The target was a bacterial glutaredoxin.

Target sequence: MTQELVLYQFPACPFCQRVLRQIEQLDLDIELRDTRRDPEARQELQQGGGRTMVPCLRITKDDGSVEWMYESEDINRFLVSRYGNRG

Starting nanobody, numbered sequentially along the chain: EVQLVESGGGVVQPGGSLRLSCAASGFTISYHTMYWYRQAAGIERELIASISLLGRINYADSVKGRFTISRDNSENTMYLQMNSLRAEDTGLYYCVKKLTIGNDLYPSGLVWGQGTLVTVSS

Structure prediction before any mutation:
Amino acid sequence: MTQELVLYQFPACPFCQRVLRQIEQLDLDIELRDTRRDPEARQELQQGGGRTMVPCLRITKDDGSVEWMYESEDINRFLVSRYGNRG
Amino acid sequence: EVQLVESGGGVVQPGGSLRLSCAASGFTISYHTMYWYRQAAGIERELIASISLLGRINYADSVKGRFTISRDNSENTMYLQMNSLRAEDTGLYYCVKKLTIGNDLYPSGLVWGQGTLVTVSS
Repeated sequence: MTQELVLYQFPACPFCQRVLRQIEQLDLDIELRDTRRDPEARQELQQGGGRTMVPCLRITKDDGSVEWMYESEDINRFLVSRYGNRG
Repeated sequence: EVQLVESGGGVVQPGGSLRLSCAASGFTISYHTMYWYRQAAGIERELIASISLLGRINYADSVKGRFTISRDNSENTMYLQMNSLRAEDTGLYYCVKKLTIGNDLYPSGLVWGQGTLVTVSS
């Protein structure tokens, strides 16, 4: 079972930093897109997720469907739930 | 395709210095936690240094104060500066990328480079 995860963020965003710290703590390898430095990343976020707010986690599921998860607390809960017992 | 290529190994006297490089392709090195491991003959691979996506650095006690990990994002390259080398530092040095999910090819979730040999001899 394989899912692709992409985090839309920018370093100066405090809520993004909460997610980045969680990624670091869980030692995860998640693709990052910087919405301030890369206009294509911001456009992807607007077109796919419907809003340019960050952080946003793009989750591509096994069937090819895509979920756009906003809110740092929800993102961190998902990451801990999915990967917190990874060993 | 993810590739890691180590270089900079060689033969050096005790007390000498070497700088190892890890050239990365297929991903942006600064967005990931990167690791240096080493393996002396006859023993298991040892994690010796890491640098996180947020820049947090950790060292094994055996190298702390002598080795320095760094990265150059413009070259997509990680480095290991090794000073005050000792005979016990002899071994094959690897850079490593961790996958989020292990798979049949990489069940531990670690992608290894080919390694570069460091020999410290008097």

Every structure here was computed, and every outcome came from comparing predicted interfaces rather than from measurement.

The first step was N103H, in the binder's CDR3, where Asn103 had no lasting contact with the target. Built from the starting design, the variant was predicted to be much the stronger binder, and it became the best design so far. His103 made no lasting contact either, but the binder sat differently. Its Lys98 gained a hydrogen bond to the backbone of target Asp27. Its Thr100 gave up contacts with target Tyr83 and Arg86, settled against Ile30, and moved its hydrogen bond from the backbone of Asp29 to the side chain. The benefit was probably indirect, arising from this repositioning.

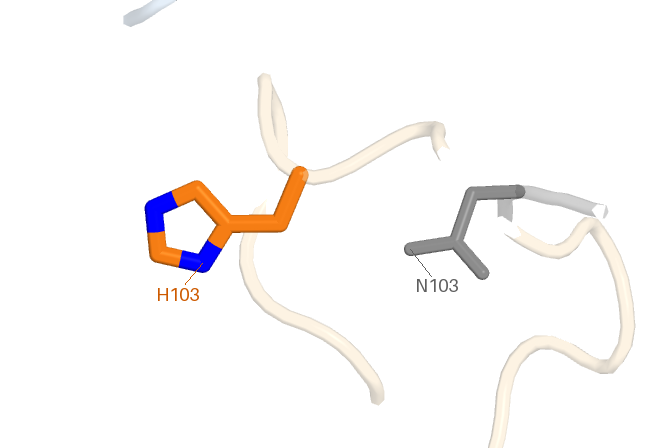
N103H, with the old binder laid onto the new pose, the old side chain gray and the new one orange; target residues, blue in close-ups, were too distant to draw. Each close-up shows one of several predicted models, with close polar atoms joined by dashes; the text goes by what most predictions agree on, which may be fewer bonds.

The next step paired R56F in CDR2 with G102P in CDR3. Arg56 lay against target Glu24 and formed a salt bridge with it, while Gly102 grazed target Thr2, Gln3 and Glu4. Calculations indicated that the pair strongly disfavored complex formation, and it was dropped. No reliable binding arrangement emerged. Either the lost charge pairing or a proline stiffening the loop could have been responsible.

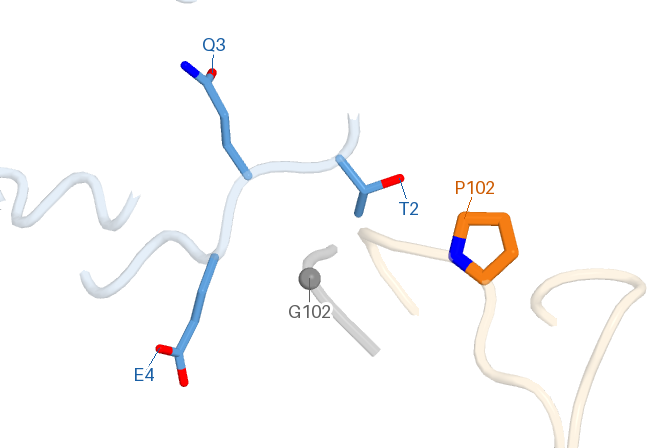
G102P laid onto the earlier design's pose, beside target Thr2, Gln3 and Glu4.

T28P changed a CDR1 threonine that had no regular contact with the target. Predicted binding held about steady, and the swap was not kept. The proline also stayed clear of the target, which probably explained the indifference.

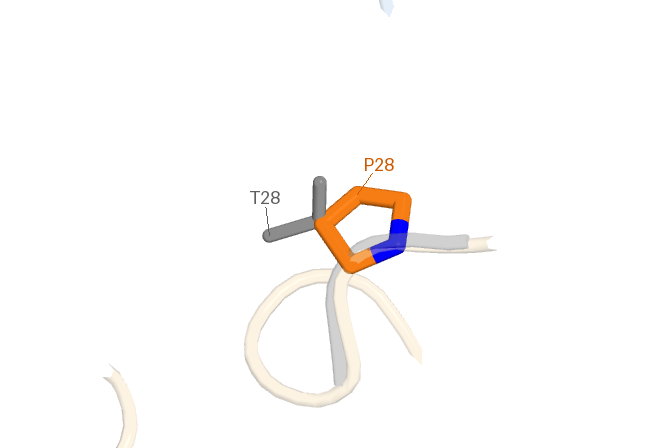
T28P, with no target residue near enough to draw.

T100S and I101M came together in CDR3. Thr100 hydrogen-bonded to target Asp29 and rested along Asp29, Ile30 and Glu31. Ile101 nestled against target Leu5, Leu28 and Tyr83, and its backbone hydrogen-bonded to that of Asp29. With both swaps engineered in, the binder was predicted to be a far looser partner, so neither was retained. The complex could not be modelled with confidence. Both swaps removed branching next to the backbone, which may have shaped the loop's fit, but this step could not separate their effects.

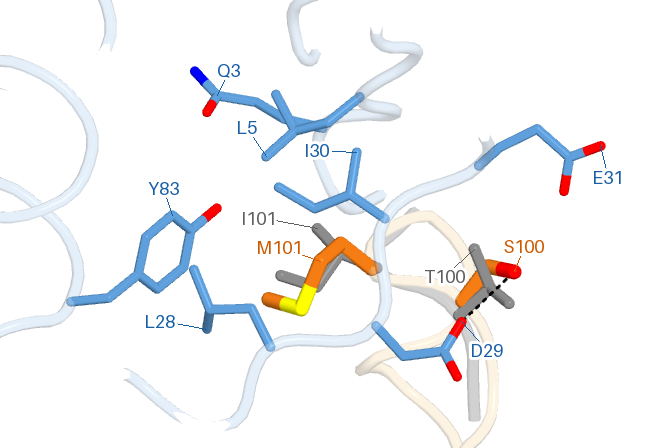
T100S and I101M among target Leu5, Leu28, Asp29, Ile30, Glu31 and Tyr83.

In CDR1, H32R replaced a histidine that touched target Asp29 and hydrogen-bonded to it. Following the swap, the modelled complex was less stable, and His32 stayed. Arg32 formed salt bridges with target Asp29 and Glu31, while binder Tyr31 reached target Pro11 and binder Ile101 reached target Ile30. These added contacts did not explain the decline. Possibly the new charge pairs failed to repay the cost of ordering a long side chain and stripping away its water.

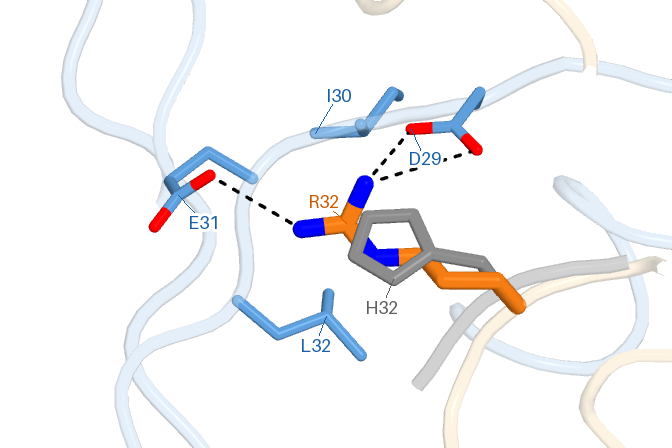
H32R beside target Asp29, Ile30, Glu31 and Leu32.

Next door, T33H altered a threonine that only brushed target Asp27. Placed in the best design so far, it seemed highly unfavorable to predicted binding and was set aside. His33 lightly touched target Asp27 and Asp29, and binder Leu53 traded its contact with target Glu24 for one with Leu20. The larger ring may have nudged CDR2 out of place.

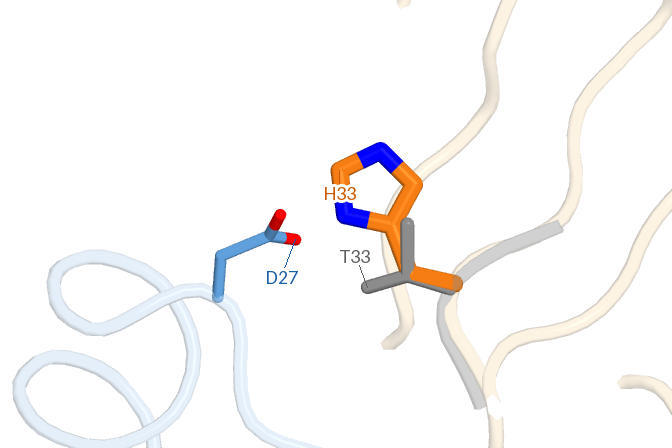
T33H beside target Asp27.

D104T changed a CDR3 aspartate that leaned on target Thr2. The variant was computed to be neither a clearly stronger nor a clearly weaker binder, and Asp104 remained. Thr104 had no persistent target contact, suggesting that the touch near the target's N-terminus had been worth little.

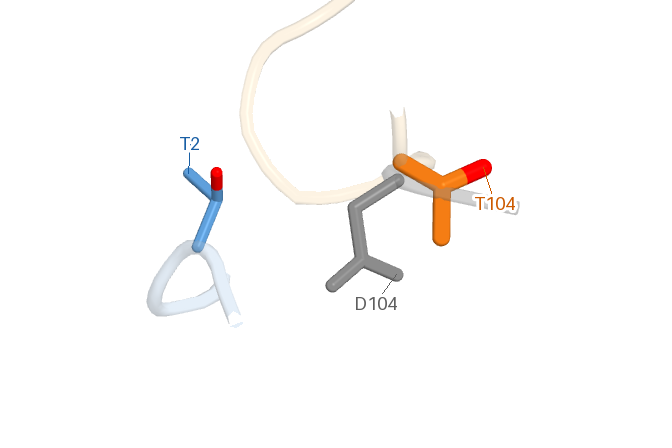
D104T beside target Thr2.

The following step combined I57T in CDR2 with L99Q in CDR3. Ile57 had no consistent target contact, and Leu99 only skimmed target Asp29. Calculations indicated that the pair favored complex formation, and both joined N103H in the best design so far. Thr57 still stood apart and Gln99 still skimmed target Asp29, so the contacts offered no explanation. Polar side chains may have suited these peripheral sites better than hydrophobic ones, though neither swap could be credited alone.

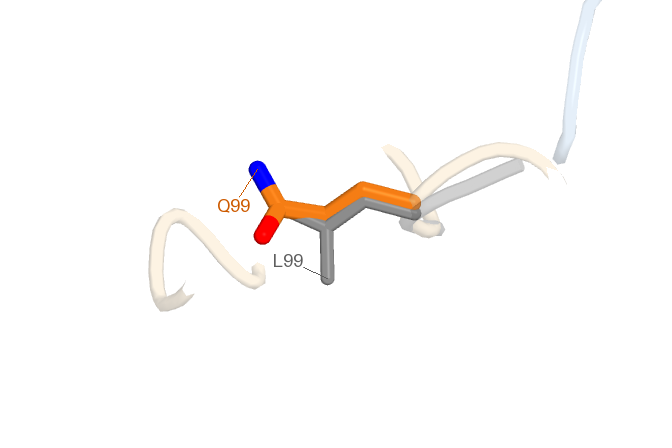
L99Q, with no target residue within drawing distance.

T100R returned to the threonine that hydrogen-bonded to target Asp29 and lay along Asp29, Ile30 and Glu31. Predicted binding was much lower, and the swap was discarded. Arg100 met only target Glu31, forming a salt bridge, and binder Leu53 lost its hold on target Ile23. A compact side chain fitted closely to this stretch was apparently worth more than an extra charge pair.

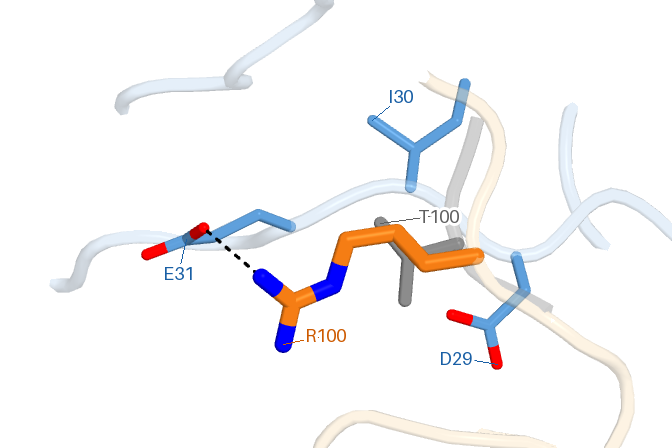
T100R beside target Asp29, Ile30 and Glu31.

K98Y and I101G were then tried together. Lys98 lay against target Asp27, with a salt bridge to its side chain and a hydrogen bond to its backbone, while Ile101 covered target Leu5, Leu28 and Tyr83. The resulting binder was expected to be a much looser partner and was not carried forward. It had no dependable placement on the target. Tyrosine lacked the positive charge and glycine the hydrophobic side chain, and either loss might have sufficed.

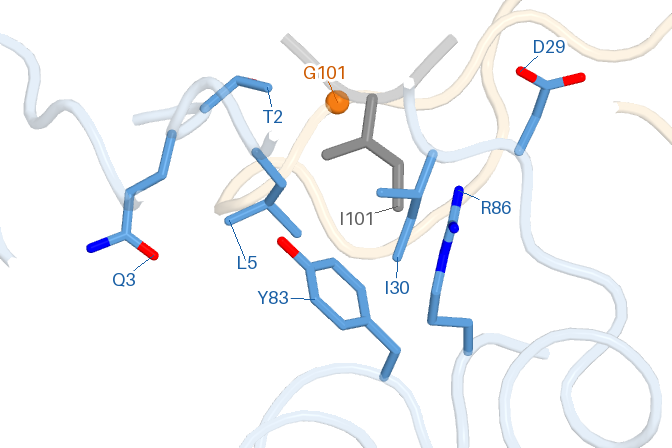
I101G laid onto the earlier design's pose, near target Leu5, Asp29, Ile30 and Tyr83.

L53Y and L54A changed neighboring CDR2 leucines that faced a target helix. Leu53 rested on target Ile23 and Glu24, and Leu54 on target Leu20, Arg21 and Glu24. After these swaps, the computed complex was far less stable, and both leucines stayed. The variant's position was too uncertain to assign contacts. Tyrosine may have crowded the helix, alanine may have left it uncovered, or both.

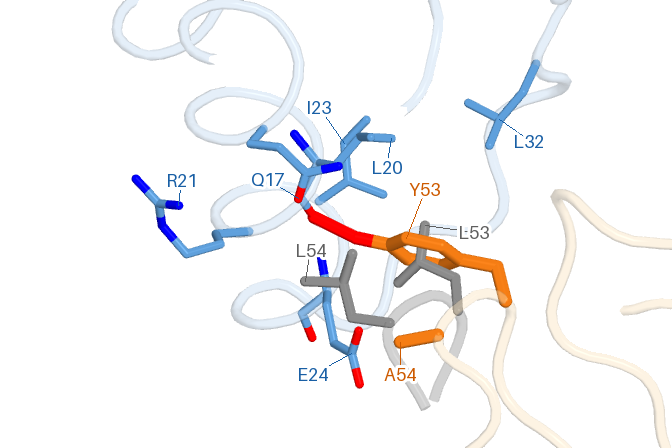
L53Y and L54A facing target Leu20, Arg21, Ile23 and Glu24.

Another step joined Y31K with I101R. Tyr31, in CDR1, lay against target Leu32, and Ile101 against target Leu5, Leu28 and Tyr83. In the predictions, the pair appeared very unfavorable to binding, and it was rejected. No trustworthy complex was obtained. Each swap brought a charge to a largely nonpolar contact, a plausible penalty at either site.

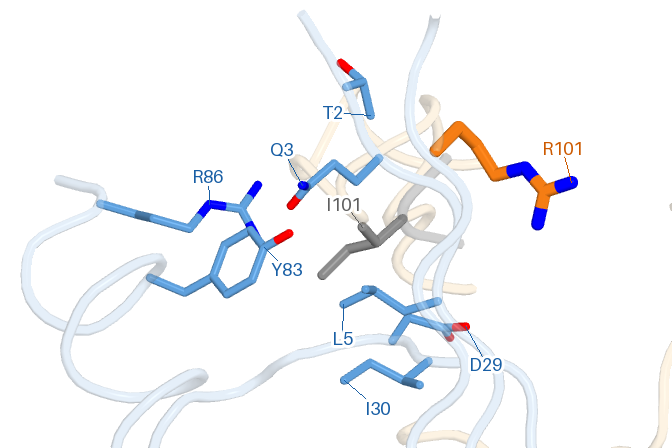
I101R laid onto the earlier design's pose, near target Leu5, Asp29, Tyr83 and Arg86.

I101M was next made alone, at the isoleucine that met target Leu5, Leu28 and Tyr83 and paired with the backbone of Asp29. This variant was predicted to be by far the weaker binder, and Ile101 was kept. Again the binder could not be placed reliably. Since methionine is also hydrophobic, isoleucine's short, branched shape probably mattered. This swap was enough to account for the earlier result with T100S, leaving the serine's own effect unknown.

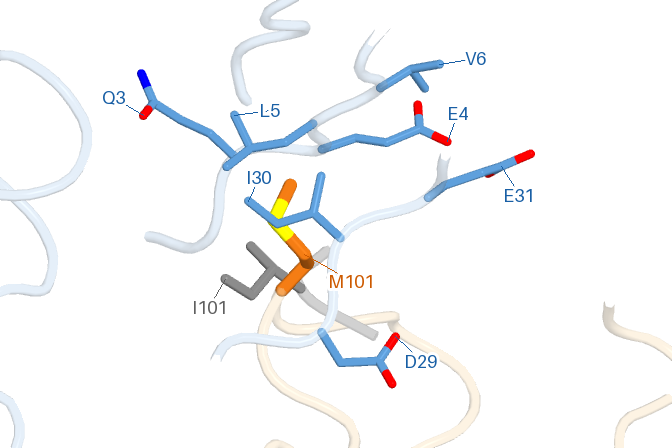
I101M laid onto the earlier design's pose, near target Leu5, Val6, Asp29 and Ile30.

T33F revisited the CDR1 threonine at the fringe of target Asp27. Calculations indicated that it sharply disfavored complex formation, so Thr33 remained. Phe33 pressed against target Glu24 and binder Lys98 gained contact with target Asp29, but binder Leu53 came away from Glu24. Histidine had caused the same loss, supporting the inference that a ring here interfered with the seating of CDR2.

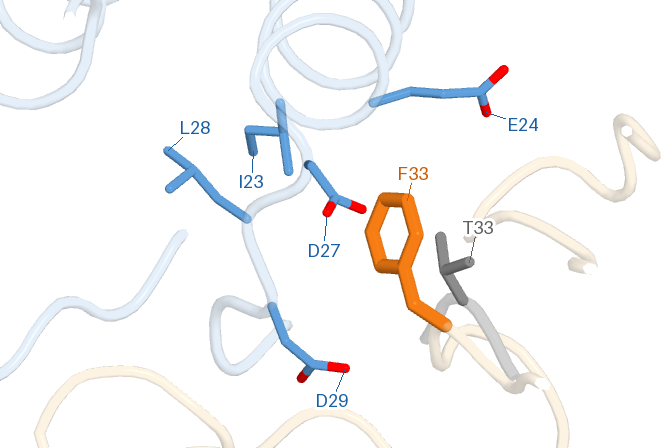
T33F among target Ile23, Glu24, Asp27, Leu28 and Asp29.

S52A changed a CDR2 serine that touched target Glu24 and hydrogen-bonded to it. Modelled binding was far lower, and the serine was retained. Ala52 still touched target Glu24, which now accepted hydrogen bonds from the backbones of binder Leu53 and Leu54. These apparently could not replace the bond from the serine hydroxyl to the carboxylate.

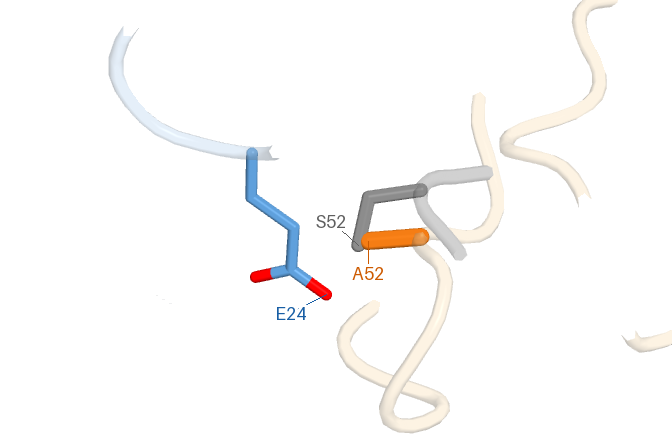
S52A beside target Glu24.

L54H was combined with I101V. Leu54 sat on target Leu20, Arg21 and Glu24, and Ile101 on target Leu5, Leu28 and Tyr83. Carrying both swaps, the nanobody was predicted to be a far looser partner, and neither was adopted. No convincing binding geometry was found. Histidine's polarity or valine's shorter reach could have spoiled the fit, but neither was tested separately.

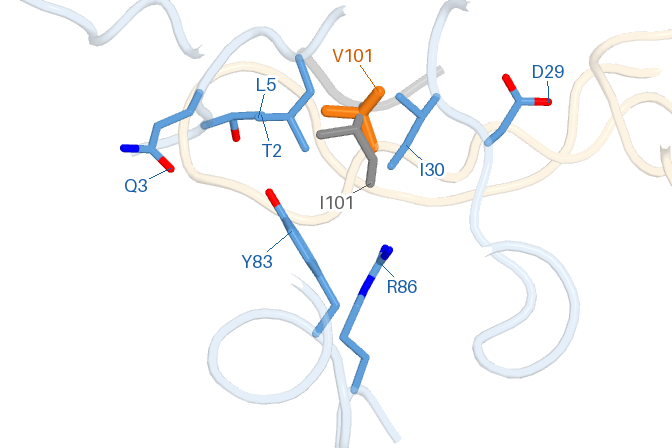
I101V laid onto the earlier design's pose, near target Leu5, Asp29, Ile30 and Tyr83.

T100G and I101P changed adjacent CDR3 residues that both hydrogen-bonded to target Asp29. Thr100 also lay along target Ile30 and Glu31, and Ile101 against target Leu5, Leu28 and Tyr83. Following these swaps, the predicted complex was much less stable, and they were left out. Gly100 offered only a backbone hydrogen bond to target Asp29. Pro101 still met target Leu5 and Tyr83 but lost Leu28 and, having no amide hydrogen, the backbone pairing with Asp29. Binder Leu53 also lost target Ile23. Thinner packing and the missing backbone bond were likely causes, with each swap's share unresolved.

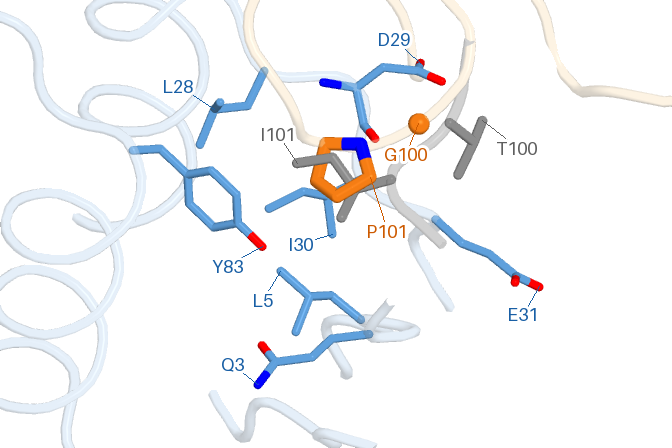
T100G and I101P among target Leu5, Leu28, Asp29, Ile30, Glu31 and Tyr83.

The best design overall carried N103H, I57T and L99Q. It had a confidently modelled interface and was predicted to bind far better than the starting nanobody.

Final sequence: EVQLVESGGGVVQPGGSLRLSCAASGFTISYHTMYWYRQAAGIERELIASISLLGRTNYADSVKGRFTISRDNSENTMYLQMNSLRAEDTGLYYCVKKQTIGHDLYPSGLVWGQGTLVTVSS

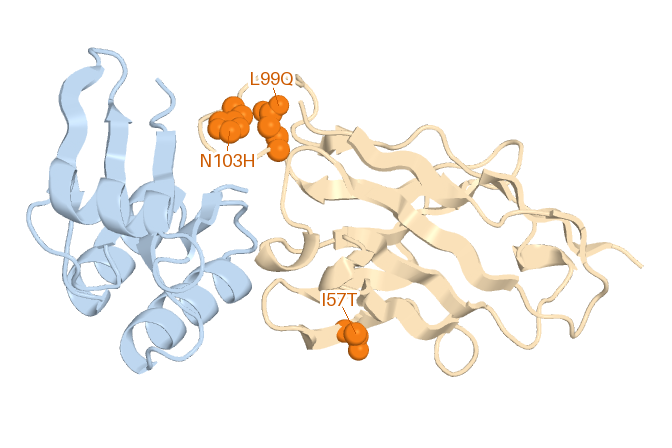
The whole final complex, with the target pale blue, the binder pale orange and the side chains changed by N103H, I57T and L99Q as orange spheres.

The predictions favored a binder that met this target's acidic residues with well-placed hydrogen bonds and charges. Binder Ser52 and Arg56 held target Glu24, binder Tyr35 and Lys98 held target Asp27, and binder His32, Lys97 and Thr100 held target Asp29. Single swaps supported the hydroxyl at position 52 and the compact polar residues at 32 and 100, while the case for the others rested on contacts or paired swaps.

Around this network, the predictions favored closely fitting hydrophobic side chains. The clearest was binder Ile101 against target Leu5, Leu28 and Tyr83. Less directly supported were binder Leu53 and Leu54 on the target helix and binder Tyr31 on target Leu32. Changes to avoid in the binder were rings at 33, arginine at 32 or 100 despite the new salt bridges, alanine at 52 and methionine at 101, and every pair that replaced Ile101 also fared badly. The predicted gains came from keeping the contact residues and changing positions that touched the target little or not at all.